Nanobody mutations against an AbiEi family antitoxin domain

The target is a type IV toxin-antitoxin system AbiEi family antitoxin domain-containing protein from Micrococcaceae, and the binder is a nanobody. Residues are numbered sequentially along each chain.

Target sequence: MKVDTALALVDHRWPRQVVASTSDLAAAGLDSRVLTAAVQSGAVFRLRRGAYVRSSYWNTLTPCTAM

Starting nanobody: QVQLQESGGGLVQAGGSLRLSCAASGSTSSISFTGWYRQAPGKEREFVAGILSGGITDYADSVKGRFTISRDNAKNTVYLQMNSLKPEDTAVYYCAVIDRRLPRPPTPEAGAMNYWGQGTQVTVSS

Here is the predicted structure of the unmutated complex.
């Protein structure tokens, strides 16, 4: 899959969840091929097995406190 | 360097409750995610619950509705409240963190956590 196509799908279809499960993403039309391309390009961050966030969100996180 | 210390484990009867604590010290200013993981004998370490520095939480399906992760910013401590405990919850529980400034290894296991605690044993008897 072309990276530009995967990024456009992520931008248009990311579900309402900030932390989205694999099933949340699949229901939104973001399948494993899209997610693989998006993670490899750095547009999506894989938080743990089965859970993802947009890198645009992840990169804005600053600790409000020391934890 | 971040040091993590878990506490609060123990032996409890099924249906009971425990609260685990994960106290962090050291260079904690860039911690963006704190997670609880568990490992039963002969099994792989599995995700339990996590909290992003912005306060958003994430739970494994097996613990939703029974476990609650929370954070006390003044104490640099993350808690895992475990209610309605089942024998299947028996495991060593670990806390782990992602430091946003550190490079991550390319492993999918445990979300490529940068620092781990020593673990605390939770045993749920029937």

The structures and binding effects described here are all computed predictions; nothing was measured.

The first round tested I56W in the nanobody's second binding loop, CDR2, with the starting nanobody as the working design. Ile56 packed against the target's Val18, a small hydrophobic contact. The mutation was predicted to impair binding, so Ile56 stayed. The model gave no reliable placement for the variant, so its new contacts cannot be described. Tryptophan is much bulkier than isoleucine, and its size may have been hard to fit beside Val18.

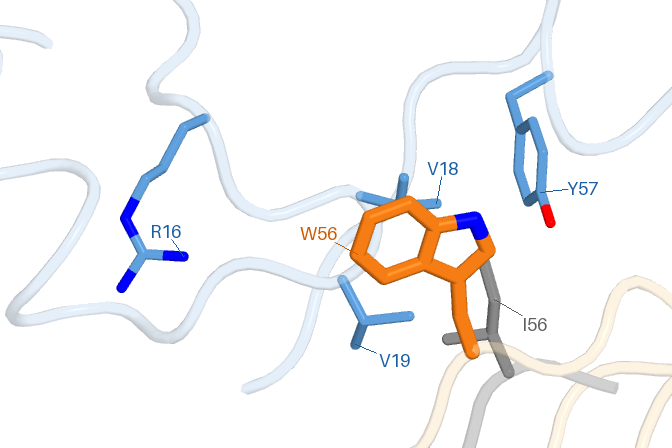
Close-up of I56W, with the old side chain in gray, the new one in orange and the target's Arg16, Val18, Val19 and Tyr57 in blue. Each close-up shows one of several predicted models, with close polar atoms joined by dashes; the text follows the consensus of the predictions, so the two can differ.

The second round combined D58T in CDR2 with G111S in CDR3, the third binding loop. Asp58 packed on the target's Val19 and formed a salt bridge with its Arg48, while Gly111 had no steady contact with the target. Predicted affinity fell, and the working design was unchanged. No trustworthy pose came back for the pair. Threonine carries no charge to pair with Arg48, which probably contributed, although G111S was not tested separately.

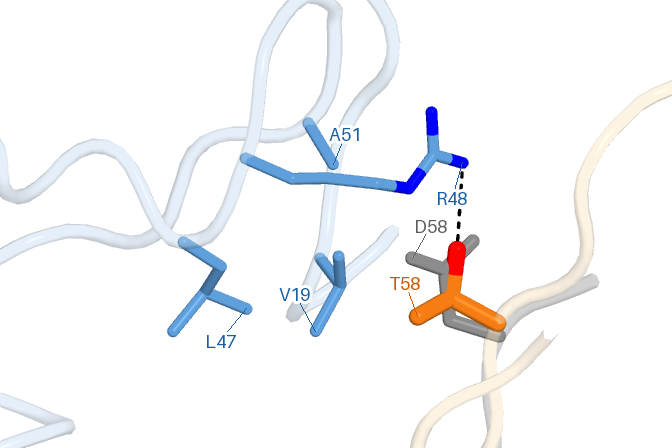
Close-up of D58T, with the target's Val19, Leu47, Arg48 and Ala51.

Round three moved to CDR1, the first binding loop, with T28D and S30V. Thr28 had no steady target contact, and Ser30 only brushed the target's Pro63. The predicted effect was neutral, so neither mutation was kept. Asp28 still found no steady partner, whereas Val30 packed on Pro63. Ile31 gained a backbone-to-backbone hydrogen bond with the target's Cys64, but the side chain of Arg71 lost its hydrogen bond to the backbone of Met67. These gains and losses may have roughly offset each other.

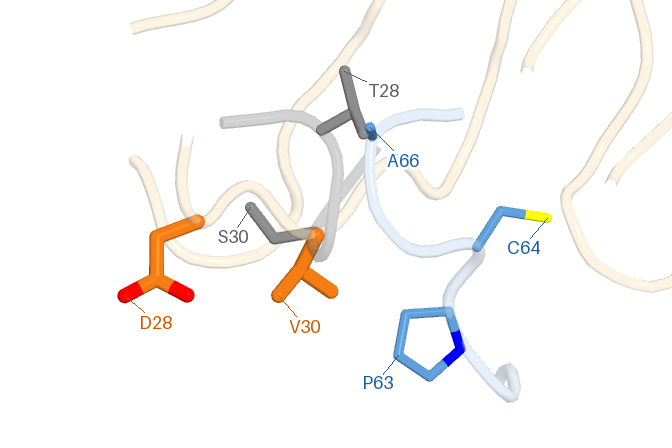
Close-up of S30V and T28D, with the target's Pro63, Cys64 and Ala66.

In round four, S53W and D58E were made together in CDR2. Ser53 lay lightly against the target's Leu61, Thr62, Pro63 and Cys64; Asp58 had the Val19 contact and the Arg48 salt bridge. Predicted affinity held about level, and the working design stayed as it was. The modelled pose shifted. Trp53 packed on Leu61, and Glu58 kept the salt bridge while packing on Leu47 and Ala51. Glutamate has the same negative charge as aspartate, which fits the surviving salt bridge, but the pair does not show what either mutation did alone.

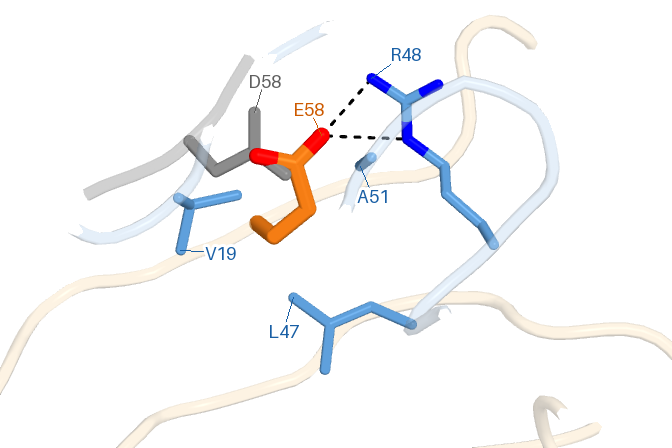
Close-up of D58E, with the target's Val19, Leu47, Arg48 and Ala51.

Round five tried G54S, also in CDR2. Gly54 made only slight contact with the target's Leu61. This single mutation was predicted to boost binding, and Ser54 entered the working design. The new side chain formed a hydrogen bond with the target's Tyr57, something glycine, with no side chain, could not do. That bond is a plausible source of the gain, even though Arg71 lost its contacts with Met67 and Arg100 no longer packed on Trp58.

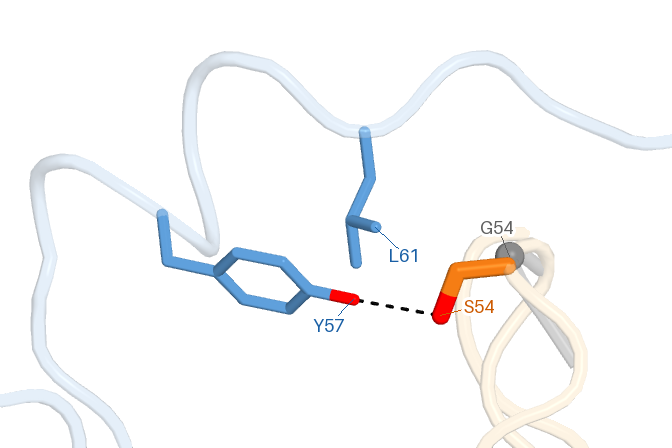
Close-up of G54S, with the target's Tyr57 and Leu61.

Round six returned to CDR1 with S30I, made on the design carrying Ser54. Ser30 still lay only lightly against Pro63. The mutation left predicted affinity much the same, and Ser30 was retained. Ile30 touched Pro63 and Cys64 just as lightly, while Arg100 regained its packing on Trp58. The larger hydrophobic side chain apparently found little extra surface to cover.

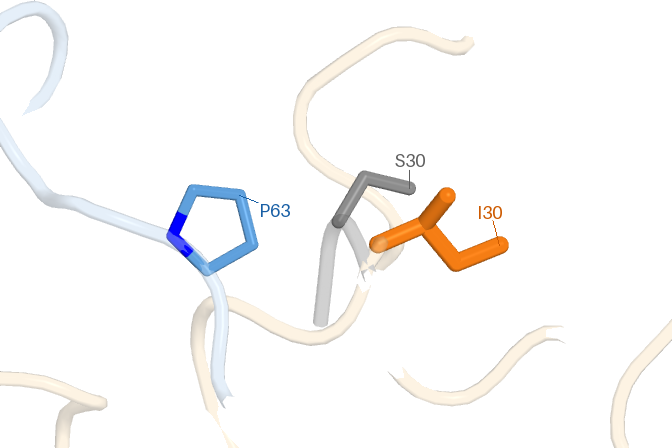
Close-up of S30I, with the target's Pro63.

Round seven paired D58P in CDR2 with I98L in CDR3. Asp58 held Arg48 through its salt bridge and packed on Val19; Ile98 packed on the target's Phe45 and Trp58. The predicted effect was strongly negative, and both mutations were dropped. The variant's placement was too uncertain to read contacts from. Proline cannot supply the negative charge that paired with Arg48, a likely part of the problem, but the share due to I98L is unknown.

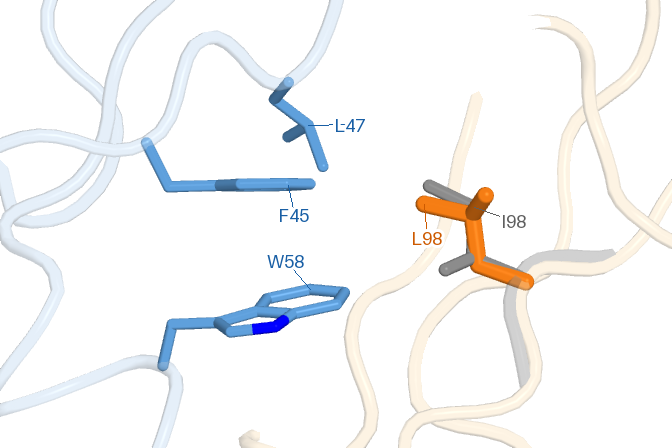
Close-up of I98L, with the variant laid onto the earlier design's pose and the target's Phe45, Leu47 and Trp58.

Round eight joined F33M in CDR1 to D58E in CDR2. Phe33 packed on the target's Leu47 and Trp58, and Asp58 made its usual contacts with Val19 and Arg48. Together they were predicted to diminish binding, so the working design did not change. Met33 and Glu58 kept all of those contacts, including the salt bridge. Elsewhere, Leu52 lost its packing on Leu47 and Trp58, and Ile98 came away from Phe45, while Ala112 gained contacts with Phe45 and Leu47. The lost hydrophobic packing may explain the drop, but the two mutations cannot be separated.

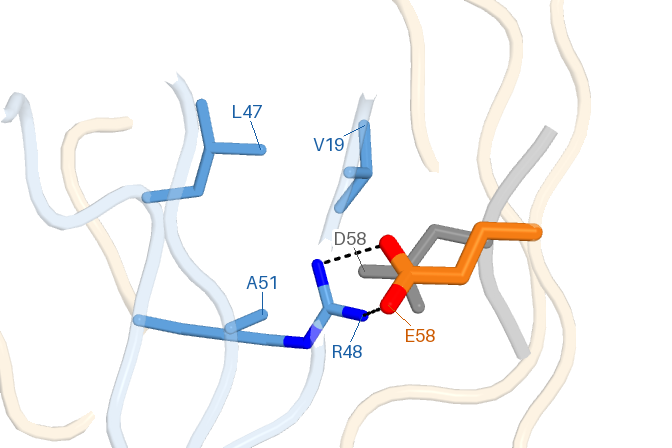
Close-up of D58E, with the target's Val19, Leu47, Arg48 and Ala51.

Round nine tested L52P in CDR2. Leu52 packed on the target's Leu47 and Trp58. Predicted affinity decreased sharply, and Leu52 was kept. With no dependable pose, the replacement's contacts are unknown. Proline has a smaller side chain and a more rigid backbone than leucine, and either difference could have disturbed this hydrophobic contact.

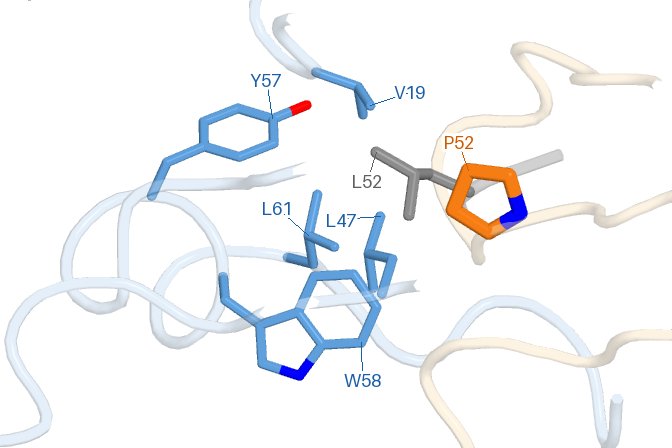
Close-up of L52P, with the target's Val19, Leu47, Tyr57, Trp58 and Leu61.

Round ten changed position 58 alone, with D58L. Asp58 was still packed on Val19 and paired with Arg48. The mutation was predicted to impair binding severely, and it was rejected. The model could not settle on a pose. Leucine is similar in size to aspartate but uncharged, so the result suggests that the negative charge facing Arg48 mattered here.

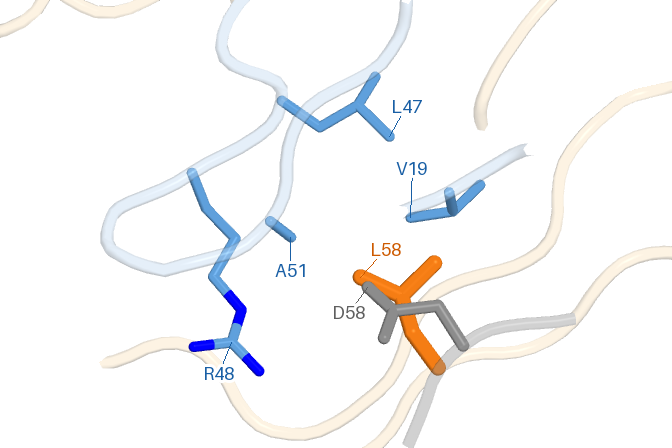
Close-up of D58L, with the target's Val19, Leu47, Arg48 and Ala51.

Round eleven went back to position 56 with I56Q. Ile56 packed on Val18, as it had at the start. Predicted affinity fell, and isoleucine remained. Gln56 still packed on Val18, so the contact list alone does not explain the loss. One possibility is that a polar side chain was a poorer match for hydrophobic valine.

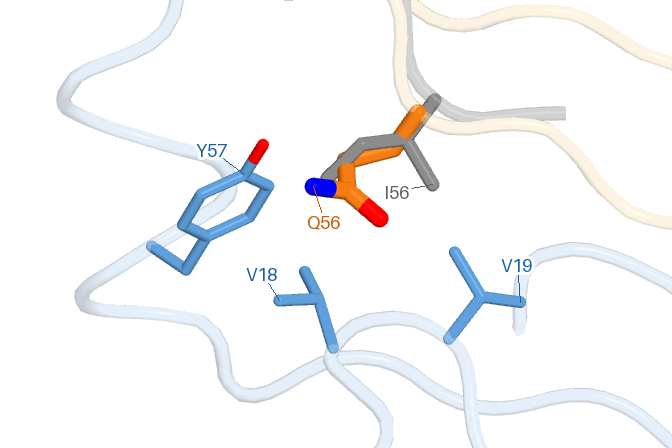
Close-up of I56Q, with the target's Val18, Val19 and Tyr57.

Round twelve combined F33D in CDR1 with E109Q in CDR3. Phe33 packed on Leu47 and Trp58, while Glu109 formed salt bridges with the target's Arg46 and Arg49. The pair was predicted to diminish binding greatly, and neither mutation was carried forward. No clear pose emerged. F33D placed a charge where a hydrophobic ring had been, and E109Q removed a charge that had faced two arginines; either or both may have been costly.

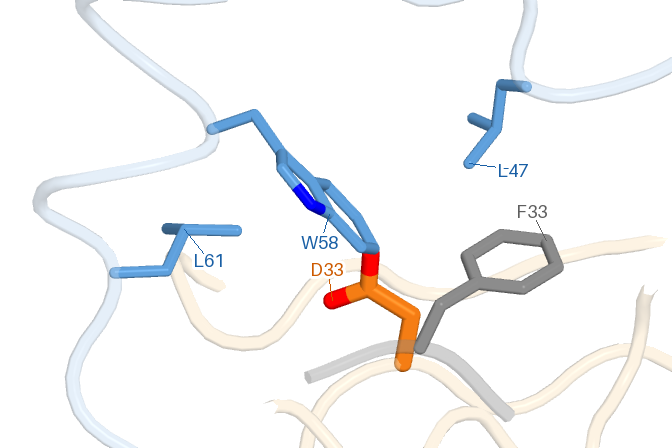
Close-up of F33D, with the variant laid onto the earlier design's pose and the target's Leu47, Trp58 and Leu61.

Round thirteen paired S29M in CDR1 with P106R in CDR3. Ser29 lightly touched the target's Pro63 and Thr65, and Pro106 had no steady contact. The predicted effect was positive, and both mutations joined the working design. Yet Met29 only grazed Pro63, and Arg106 found no steady partner. Arg100 did regain its packing on Trp58, but the contacts do not clearly explain the improvement or show which mutation produced it.

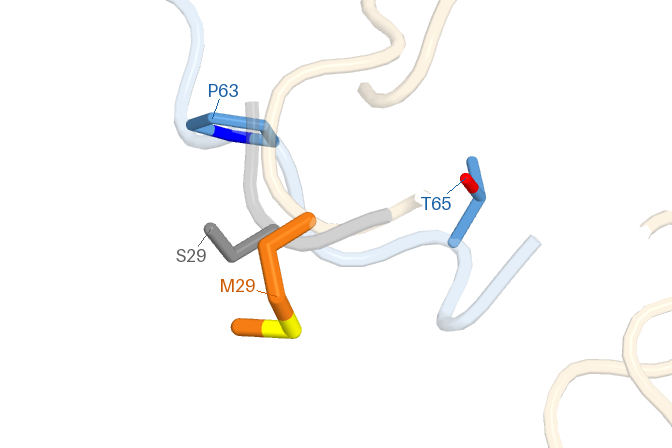
Close-up of S29M, with the target's Pro63 and Thr65.

In round fourteen, T28V in CDR1 came with D58N in CDR2. Thr28 had no steady contact; Asp58 retained its Val19 packing and Arg48 salt bridge. Predicted affinity dropped steeply, and the working design was left alone. Its pose could not be resolved with confidence. Asparagine is close to aspartate in size but neutral, so the lost charge is a reasonable suspect, with T28V's part untested.

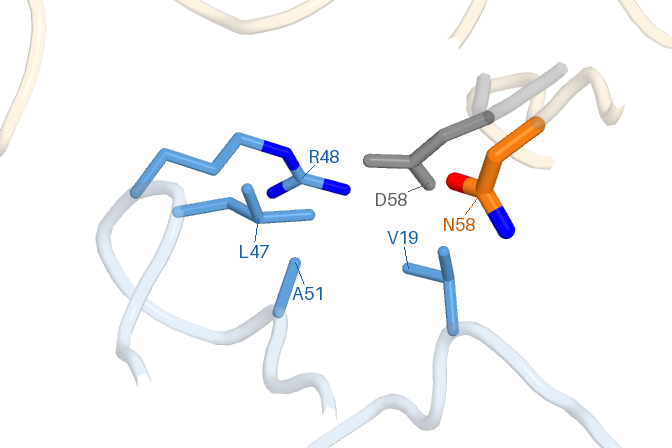
Close-up of D58N, with the target's Val19, Leu47, Arg48 and Ala51.

Round fifteen made one CDR1 mutation, S32L. Ser32 packed on the target's Trp58. It was predicted to improve binding, and Leu32 was carried forward. The new side chain packed on Trp58, Leu61 and Pro63, a wider hydrophobic contact that suits leucine better than small, polar serine. This may have outweighed changes at Arg100, which gained packing on Pro63 but lost its packing on Trp58 and its side chain's hydrogen bonds to the backbone of Asn59 and Leu61.

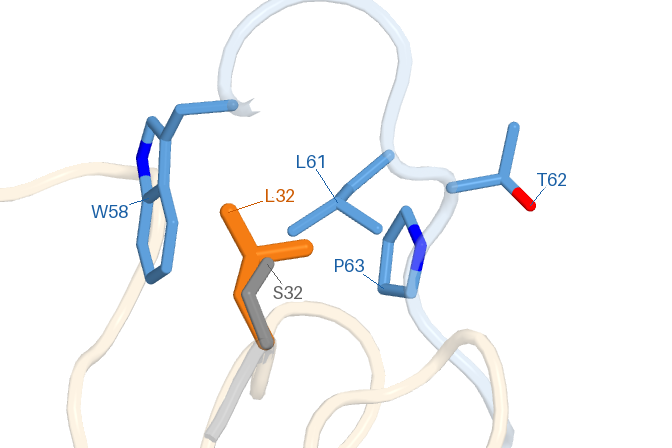
Close-up of S32L, with the target's Trp58, Leu61, Thr62 and Pro63.

Round sixteen reversed an earlier change with M29S. Met29 made only faint contact with Pro63, Cys64 and Thr65. Predicted affinity barely moved, so the working design kept Met29. Ser29 touched Pro63 lightly, and the side chain of Arg106 lost a hydrogen bond to the backbone of the target's Ser41. Methionine's extra size seemed to bring little at this spot, at least once Leu32 was present.

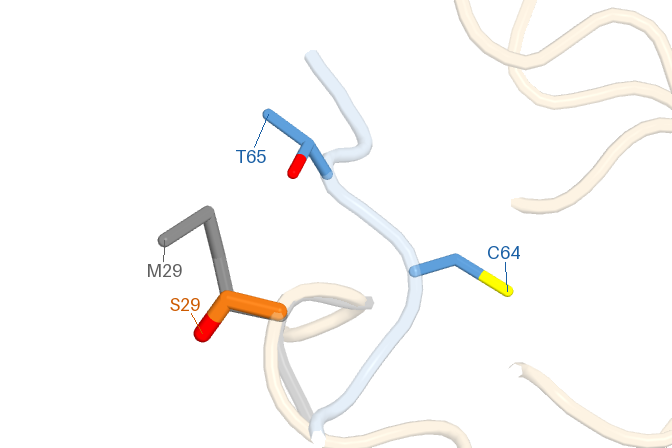
Close-up of M29S, with the target's Cys64 and Thr65.

Round seventeen changed two CDR3 residues, R100A and P108T. Arg100 packed on Pro63; Pro108 packed on the target's Thr36 and made a backbone hydrogen bond to Arg46. Predicted affinity rose, and both mutations were adopted. The pose shifted. Ala100 still packed on Pro63, while Thr108 packed on Leu47 and Trp58 and hydrogen-bonded to the backbone of Leu47 through both its own backbone and its side chain. Threonine has a side-chain hydroxyl that proline lacks, which may have helped, but the pair was not split. Phe33 lost its contacts with Leu47 and Trp58 in the new pose.

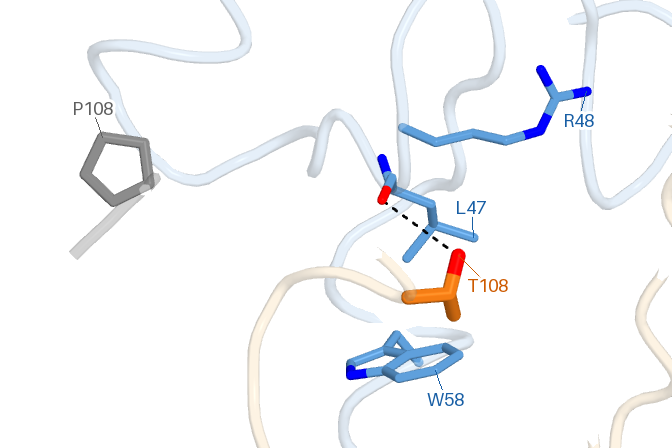
Close-up of P108T, with the old binder laid onto the new pose and the target's Leu47, Arg48 and Trp58.

Round eighteen joined L52F in CDR2 to P105A in CDR3. Leu52 packed on Trp58 and Leu61, and Pro105 made a backbone hydrogen bond to Trp58. The pair was predicted to impair binding, and the working design stood. Phe52 reached Leu47, Tyr57, Trp58 and Leu61, but Ala105 only skimmed Phe45. The pose moved again, and Cys22, Ala24 and Thr34 lost their packing on the target's Met67. That loss may have outweighed the broader aromatic contact, though neither mutation was tested alone.

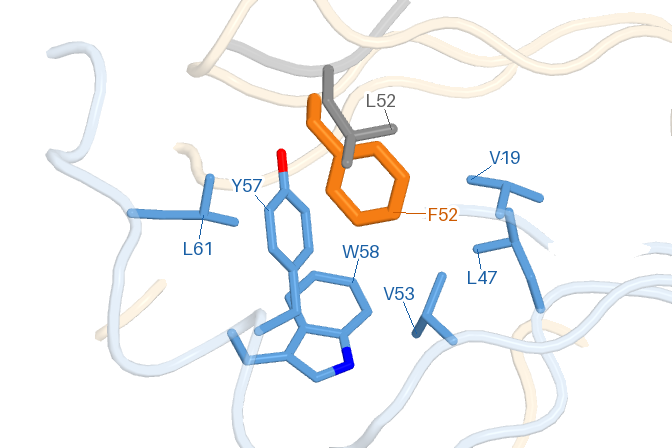
Close-up of L52F, with the target's Val19, Leu47, Val53, Tyr57, Trp58 and Leu61.

The best design overall was therefore the one from round seventeen, with S29M, S32L, G54S, R100A, P106R and P108T. Its predicted affinity was far better than that of the starting nanobody.

Final nanobody: QVQLQESGGGLVQAGGSLRLSCAASGSTMSILFTGWYRQAPGKEREFVAGILSSGITDYADSVKGRFTISRDNAKNTVYLQMNSLKPEDTAVYYCAVIDARLPRPRTTEAGAMNYWGQGTQVTVSS

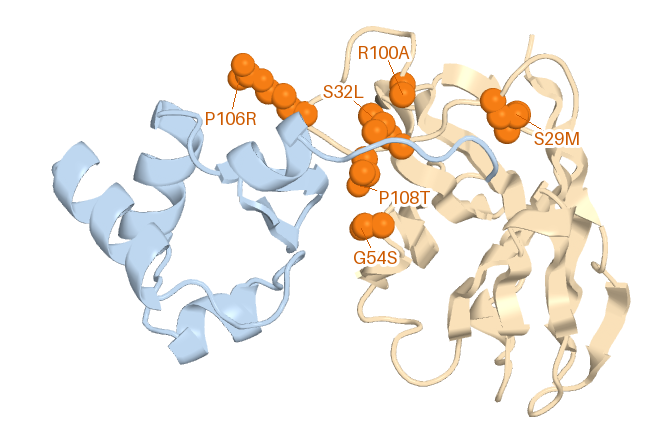
The whole final complex, with the target in pale blue, the binder in pale orange and the side chains that differ from the start as orange spheres.

For this target, the predictions favored a negative charge at binder position 58, facing the target's Arg48. Every uncharged replacement there did worse, though only leucine was tested alone. Glutamate kept the salt bridge but brought no gain in either of its pairings, so aspartate remained the favored choice.

The predictions also favored hydrophobic side chains of fitting size around the target's Val18, Val19, Trp58 and Leu61. Leu32 and Leu52 served Leu61 in the final design, with Leu52 also packing on Trp58, and Ile56 covered the two valines. Proline at 52 and tryptophan or glutamine at 56 were disfavored. Phenylalanine at 52 was also part of a losing pair, so greater size and more contacts were no guarantee of improvement. At positions 29 and 30, larger hydrophobic residues gave no clear benefit of their own.

Polar groups were favored where they had a partner. Ser54 hydrogen-bonded to Tyr57, and Thr108 to the backbone of Leu47, although the benefit of Thr108 cannot be separated from that of R100A. In the final model, the side chain of Arg104 also hydrogen-bonded to the backbone of Trp58, Asn59 and Leu61, and several framework residues packed on Met67. These contacts look worth preserving, but mutations at those positions were not tested.